Tuning a nanobody against a DUF721 domain protein

The starting design is a nanobody modelled against a DUF721 domain-containing protein from Comamonadaceae. Both chains are numbered sequentially, without an antibody numbering scheme.

The target: MNAHTSRQHLPLSLQEAAQASPVLAHLSELSRESQARLLAIRPILPAVLHPAVLAGPIEGRNWCLIVKNNAAAAKIRQLLPAFETRLRSQGLPVDSIRIKVQSPAN

The starting nanobody: QVQLVESVGGLVQPGDSLRLSCAASGPTANIVYMAWFRQVPGKEREFVSHISSSGRTAYADSVEGRFTISRDSAKRTVYLQMNTLAPEDTAAYYCAAYNLGLVGGTFIPLPRSWGQGTLVTVSS

Here is the predicted structure of the unmutated complex.
Amino acid sequence: MNAHTSRQHLPLSLQEAAQASPVLAHLSELSRESQARLLAIRPILPAVLHPAVLAGPIEGRNWCLIVKNNAAAAKIRQLLPAFETRLRSQGLPVDSIRIKVQSPAN
Amino acid sequence: QVQLVESVGGLVQPGDSLRLSCAASGPTANIVYMAWFRQVPGKEREFVSHISSSGRTAYADSVEGRFTISRDSAKRTVYLQMNTLAPEDTAAYYCAAYNLGLVGGTFIPLPRSWGQGTLVTVSS
Repeated sequence: MNAHTSRQHLPLSLQEAAQASPVLAHLSELSRESQARLLAIRPILPAVLHPAVLAGPIEGRNWCLIVKNNAAAAKIRQLLPAFETRLRSQGLPVDSIRIKVQSPAN
Repeated sequence: QVQLVESVGGLVQPGDSLRLSCAASGPTANIVYMAWFRQVPGKEREFVSHISSSGRTAYADSVEGRFTISRDSAKRTVYLQMNTLAPEDTAAYYCAAYNLGLVGGTFIPLPRSWGQGTLVTVSS
């Protein structure tokens, strides 16, 4: 979040432009890394749960899996050991998978 | 298609070091990970190490502390530094690249690209 900026009215320095560009590239790369993991476990995720699961952030050696409701989260918790084994065999190991349940709709 | 070309392996003695490299060419912009796997004949390929496009690394337990993955600044060549080699490290080593495709706004996995493999033999 950097919304207040007067960047539209002043030219960015070459240094500022380069720094902003690498930050955006880094965030896009982490999103792809998370998606790679979700796609790797999808073959062992029951099809009924596919709509309830989203790829979440990666922080360090941990991966967050966003789940839409508590019922789905309970089922997914039982699958985490299988997911971790699958990720290791696919070359995408993680130390842990953390489940975050989405807030109810507003 | 991404093409991967591995360096020549070698025959070494226990305790020696060896460095492998893997150069990627072709459409490399969407590579998410470059990885090393290894395979003993008659067994499944097993994960050794990977490095992500953001520079994040991971290792199999059996090599952590002994092997180091790195890449050049252009992110097209990855290296595997293998220290303190043991007979158990004897295998064909394969470089792999993971790409994601984008279809209808949704990411899909593409088939992994694989190198030809290179033999590393550690014998007493």

The binder's CDR1 and CDR2 sit on a target helix, where its S52, S54 and R56 gather around the target's E33, and its Y33 hydrogen-bonds to the target's R37. CDR3 rests on the target's R32, Q35, A36 and L39 and also reaches Q90. The binder's F37, F47, H50 and A58 cover a target loop running from G91 to P93.

All structures and binding changes here are computed, and none has been confirmed by measurement. Each mutant is built from and compared with the reference, the best design so far.

Might a mutant with Y98→F and F107→L be expected to bind more poorly? Yes, far more poorly, by prediction. In the starting CDR3, Y98 hydrogen-bonds to the backbone of target Q90, and F107 lies against target R32 and Q35. Phenylalanine lacks tyrosine's hydroxyl, and leucine gives up the flat ring. The mutant has no reliable pose, and either substitution could be responsible.

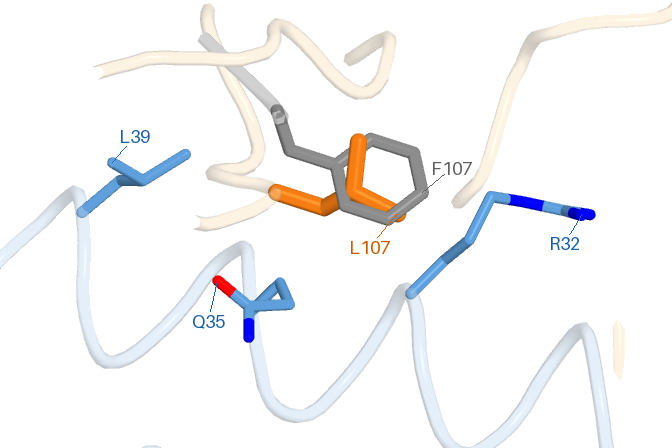
F107→L is overlaid on the reference pose near target R32, Q35 and L39, with the old side chain gray, the new one orange and target residues blue. The close-ups each come from a single predicted structure, whose polar contacts are dashed; the description keeps to bonds found in a majority of the models.

If you tried F107→P with I108→T, what would you anticipate? A predicted improvement, which makes this the new reference. In CDR3, proline keeps the contact with target Q35 but leaves R32, while threonine drops isoleucine's faint touch on target L39. The backbone of binder N30 gains a hydrogen bond to target R32. Proline may help set the loop's shape, though the pair shares the credit. Evidently position 107 need not be aromatic.

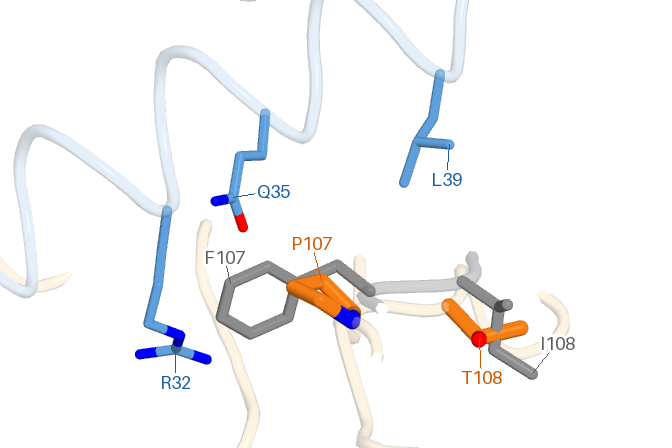
F107→P and I108→T are shown with target R32, Q35 and L39.

If we introduced S52→P and L100→W, should we expect the binder to improve? No, expect a steep decline. S52 in CDR2 hydrogen-bonds to target E33, which proline cannot do. L100 in CDR3 rests on target R32, where tryptophan may be too bulky. Both explanations are inferences, since the mutant cannot be placed with confidence.

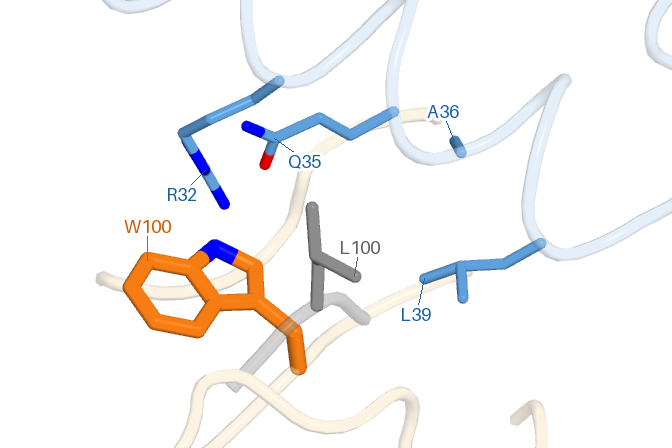
L100→W is overlaid on the reference pose beside target R32, Q35, A36 and L39.

Plainly put, do N30→E, Y33→L and S54→G help or harm? They harm predicted binding, badly. In the reference, CDR1's Y33 lies across target E33 and L92 and bonds to R37, while CDR2's S54 bonds to target E33. Leucine and glycine cannot make those side-chain hydrogen bonds. Binder N30 meets target R32 through its backbone, which glutamate could in principle still do, but no dependable pose emerges to check.

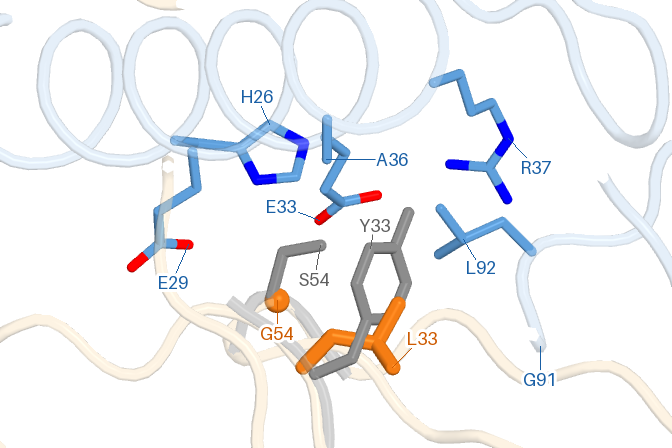
Y33→L and S54→G are overlaid on the reference pose, with target residues including E33, R37 and L92.

Hypothetically, would Y33→F, S54→T and A58→N make binding worse or better? Much worse, the prediction says. Phenylalanine keeps the ring but removes the hydroxyl that reaches target R37. Threonine keeps a hydroxyl for target E33 but adds a methyl, and asparagine puts a polar group where CDR2's A58 touches target P93. With the pose uncertain, the causes cannot be separated.

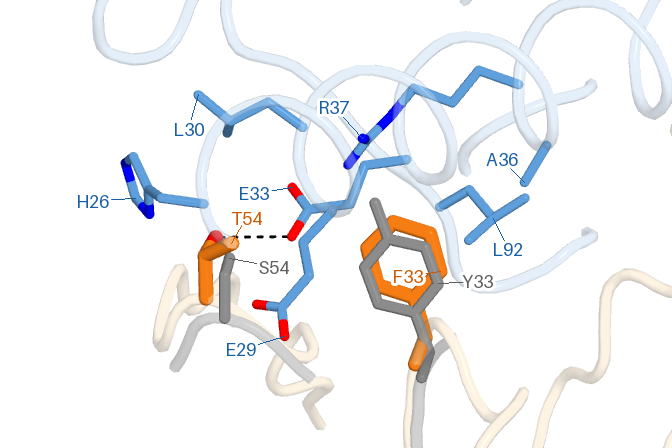
Y33→F and S54→T are shown with target residues including E29, E33, R37 and L92.

True or false: S52→L with R112→K would cost the binder some binding. True, and the predicted loss is large. Leucine replaces a hydrogen-bond donor with hydrocarbon beside the charged target E33. Lysine keeps the charge of CDR3's R112 but is shorter, and may miss its bond to the backbone of target Q90. The mutant finds no convincing placement.

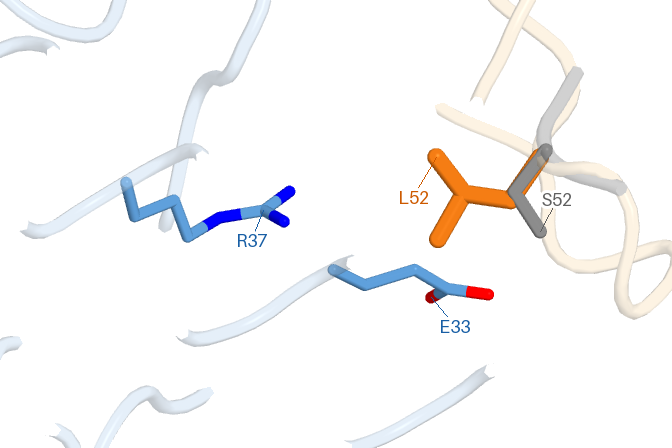
S52→L is overlaid on the reference pose next to target E33 and R37.

Might V32→I, Y33→F and S53→V be expected to weaken binding? Yes, a large drop is expected. The binder's F33 still rests on target E33 and L92, but the bond to R37 is gone. Its I32 only grazes target R32 and A36, where valine sat against R32 and E33. In CDR2, V53 contacts target E29 more fully than serine did, and binder N30 loses its bond to target R32. The missing tyrosine hydroxyl is a plausible cause, though it is not tested alone.

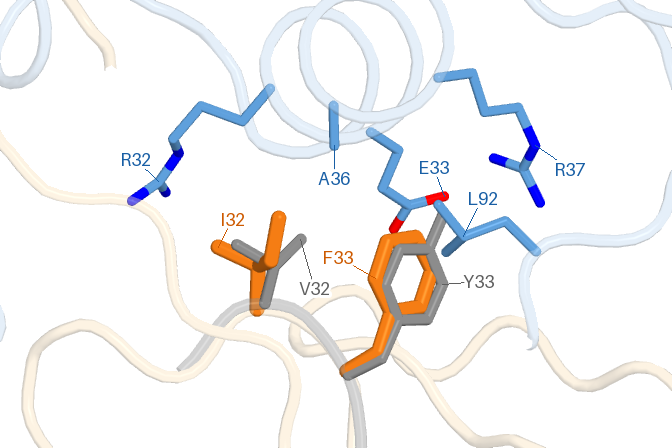
Y33→F and V32→I are shown near target R32, E33, A36, R37 and L92, with the old binder overlaid on the new pose.

What would you anticipate from I31→S together with S52→T? A sharp decline in predicted binding. I31 in CDR1 only brushes target R32, whereas S52 both bonds to and presses against target E33. Threonine keeps the hydroxyl, so its extra methyl may crowd a snug site. There is no trustworthy pose to confirm that, and I31 could matter for the shape of its loop.

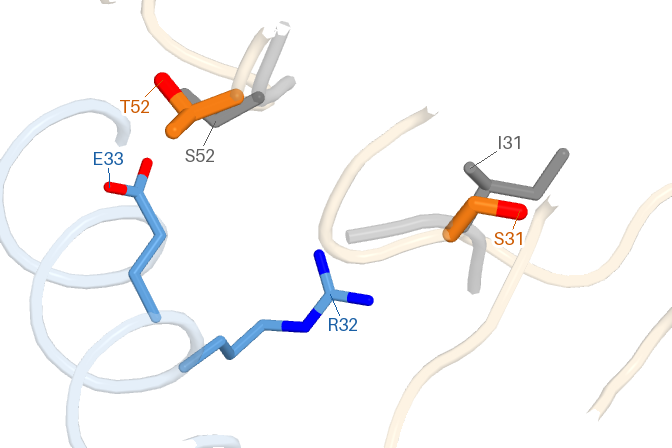
S52→T and I31→S are overlaid on the reference pose near target R32 and E33.

If we introduced N30→W, S53→E and Y98→P, should we expect an improvement? No, expect a large decline. Tryptophan adds bulk where binder N30 bonds through its backbone to target R32. Glutamate brings a negative charge close to target E29, which S53 skims. Proline removes the Y98 ring, which in this reference lies on target A36. Any of these might explain why no clear pose results.

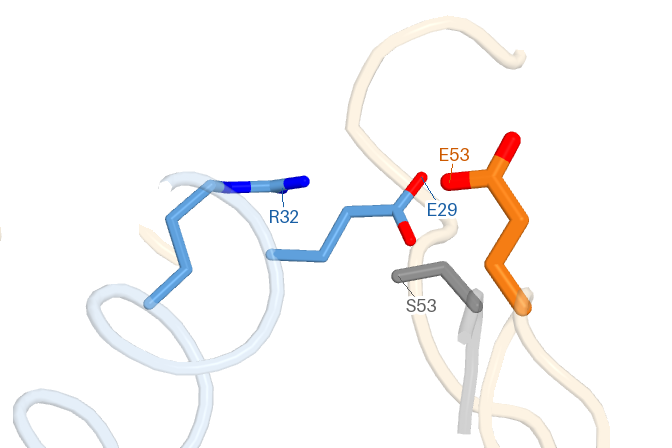
S53→E is overlaid on the reference pose beside target E29 and R32.

Does the pairing of Y33→Q and S54→R help or harm? It does heavy harm to predicted binding. Glutamine can hydrogen-bond, but it lacks the ring that spans target E33 and L92. Arginine might seem a good partner for target E33, yet it is far longer than the serine that bonds there. The pose is unresolved, so a poor fit is only an inference.

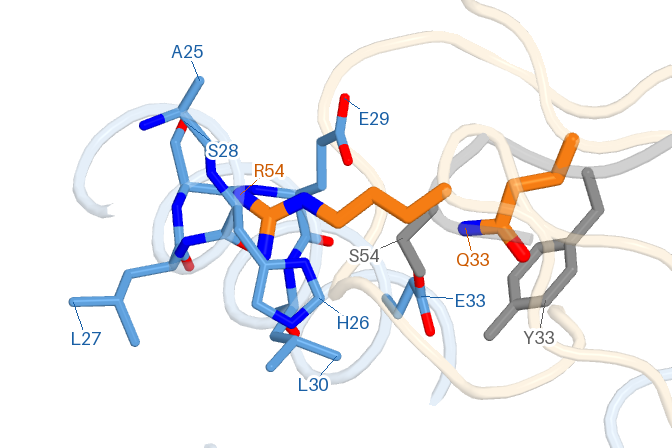
S54→R and Y33→Q are overlaid on the reference pose, with target residues including H26, E29, L30 and E33.

Hypothetically, would S52→N and R112→Y leave the binder better or worse? Far worse, in the computed outcome, and without a credible pose. Asparagine could donate a hydrogen bond to target E33 but needs more room than serine. Tyrosine replaces the flexible arginine that reaches the backbone of target Q90. Every replacement for S52 so far is larger and accompanies a loss, which suggests a tight site, although each has a companion substitution.

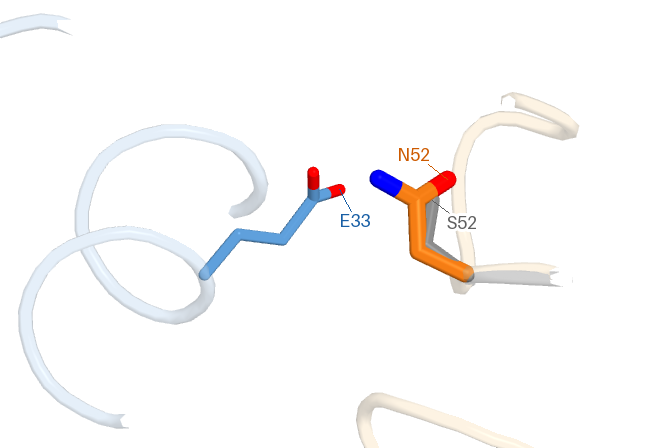
S52→N is overlaid on the reference pose next to target E33.

True or false: R56→G and R112→N would cost binding. True, a great deal is predicted to be lost. R56 in CDR2 forms a salt bridge with target E33 and bonds to the backbone of target G60, and glycine has no side chain for either job. Asparagine may be too short to reach target Q90 as R112 does. The mutant's position on the target is left uncertain.

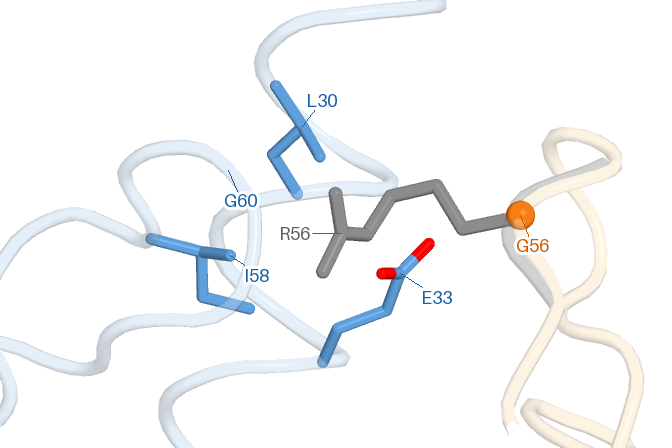
R56→G is overlaid on the reference pose near target L30, E33, I58 and G60.

Might V32→Q with H50→F be expected to bind more poorly? Yes, much poorer binding is expected. H50 in CDR2 bonds to the backbone of target G91 and leans on L92. Phenylalanine could offer the packing but not the bond. Glutamine puts a longer, polar side chain where binder V32 fits against target R32 and E33. No firm pose is available to apportion the loss.

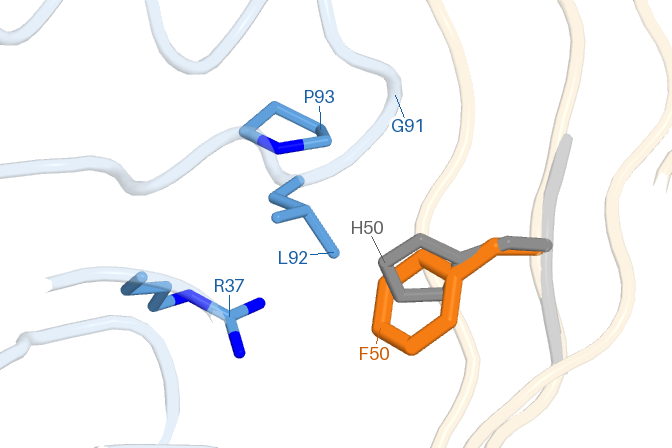
H50→F is overlaid on the reference pose beside target R37, G91, L92 and P93.

If you tried A29→V, P109→G and P111→E, what would you anticipate? A large predicted improvement, and all three carry forward into the new reference. In CDR1, valine merely brushes target R32, as alanine did. In CDR3, G109 has less contact with target L39 than proline had, and position 111 has no steady contact before or after.

The gain in contact is next door, where binder L110 now settles on target A36. Meanwhile binder N30 loses its bond to target R32, and binder A58 leaves target P93. Removing the prolines on either side may free L110 to lie against the helix, but no substitution is isolated.

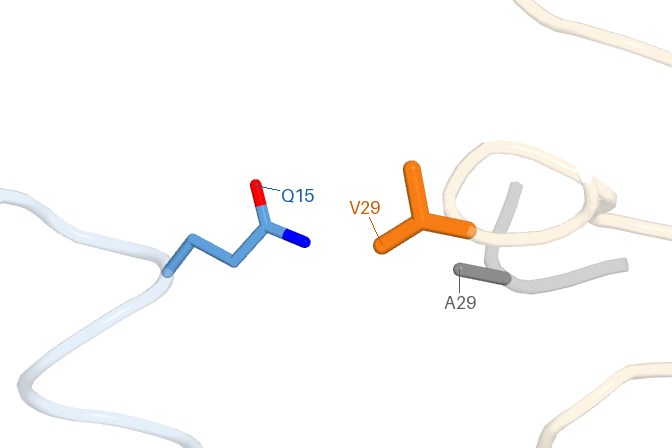
A29→V is shown with target Q15.

If we introduced S53→T and G101→I, should we expect the binder to improve? No, expect no meaningful change, so the reference stays. Binder S53 now bonds to target R32, and threonine trades that for a light touch on target E29, while binder N30 regains its backbone bond to R32. Position 101 in CDR3 has no lasting target contact as either residue. The exchanged bonds may roughly cancel.

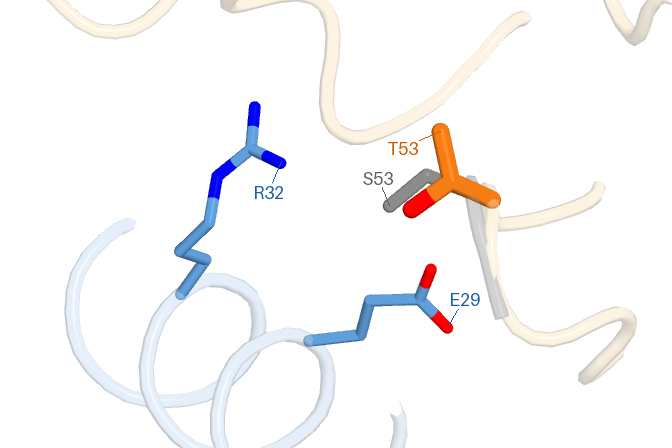
S53→T is shown with target E29 and R32.

Plainly, do Y98→R and G109→A help or harm? They harm, with a large predicted loss. In this reference, Y98 bonds to the backbone of target Q90 and packs against Q90 and L92. Arginine keeps that bond and adds another to Q90, but loses the packing. A109 skims target L39, as glycine did. Binder S53 gains bonds to target E33 and contact with E29, while binder V32 slips off target E33 and binder S54 off target E29. The added hydrogen bonds apparently do not make up for the lost packing, though alanine may also restrict the loop.

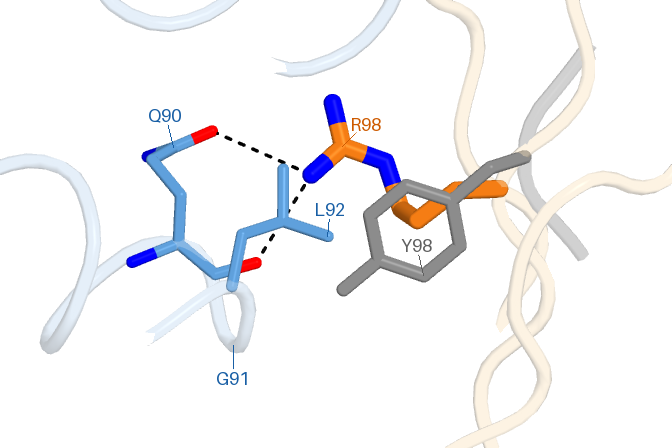
Y98→R is shown with target Q90, G91 and L92.

Hypothetically, would S53→T and T108→I make binding worse or better? Neither, by prediction, and they are not kept. T53 bonds to target E29 in place of serine's bond to target R32. The restored I108 grazes target L39 just as threonine does, and binder A58 returns to target P93. Position 53 seems to accept either small hydroxyl side chain.

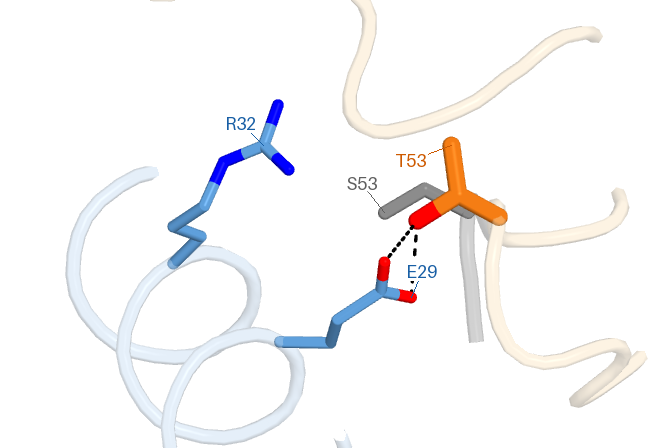
S53→T is shown between target E29 and R32.

The best design overall carries A29→V, F107→P, I108→T, P109→G and P111→E. It has a confidently modelled interface and is predicted to bind far better than the starting nanobody.

Its sequence: QVQLVESVGGLVQPGDSLRLSCAASGPTVNIVYMAWFRQVPGKEREFVSHISSSGRTAYADSVEGRFTISRDSAKRTVYLQMNTLAPEDTAAYYCAAYNLGLVGGTPTGLERSWGQGTLVTVSS

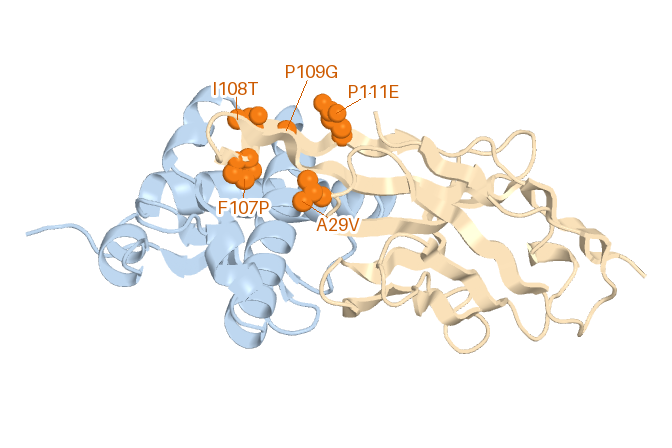
The whole final complex shows the target in pale blue and the binder in pale orange, with side chains that differ from the start as orange spheres.

The predictions favor a binder that surrounds target E33 with small hydroxyl side chains at 52 and 54 and an arginine at 56. They favor tyrosine at 33, offering a ring to target E33 and L92 and a hydroxyl to R37, with a compact valine at 32. Around target Q90 to P93, they favor H50 and Y98, which each combine packing with a bond to the target's backbone, supported by the framework's F37 and F47. Along the helix, they favor moderate nonpolar side chains from CDR3: L100 on target R32 and A36, P107 on Q35, and L110 on A36 and L39, with its flanking prolines replaced.

The modelled losses argue against enlarging binder S52, replacing S54, removing the hydroxyl of Y33, or trading the ring of Y98 for extra hydrogen bonds. Every mutant that replaces R112 also fares poorly, although that residue is not among the final design's contacts. Positions 53, 101 and 108 tolerate the threonine and isoleucine swaps tried there. Because substitutions always come in groups, these preferences are inferred from recurring patterns, and the predicted room for improvement appears to lie mainly in CDR3.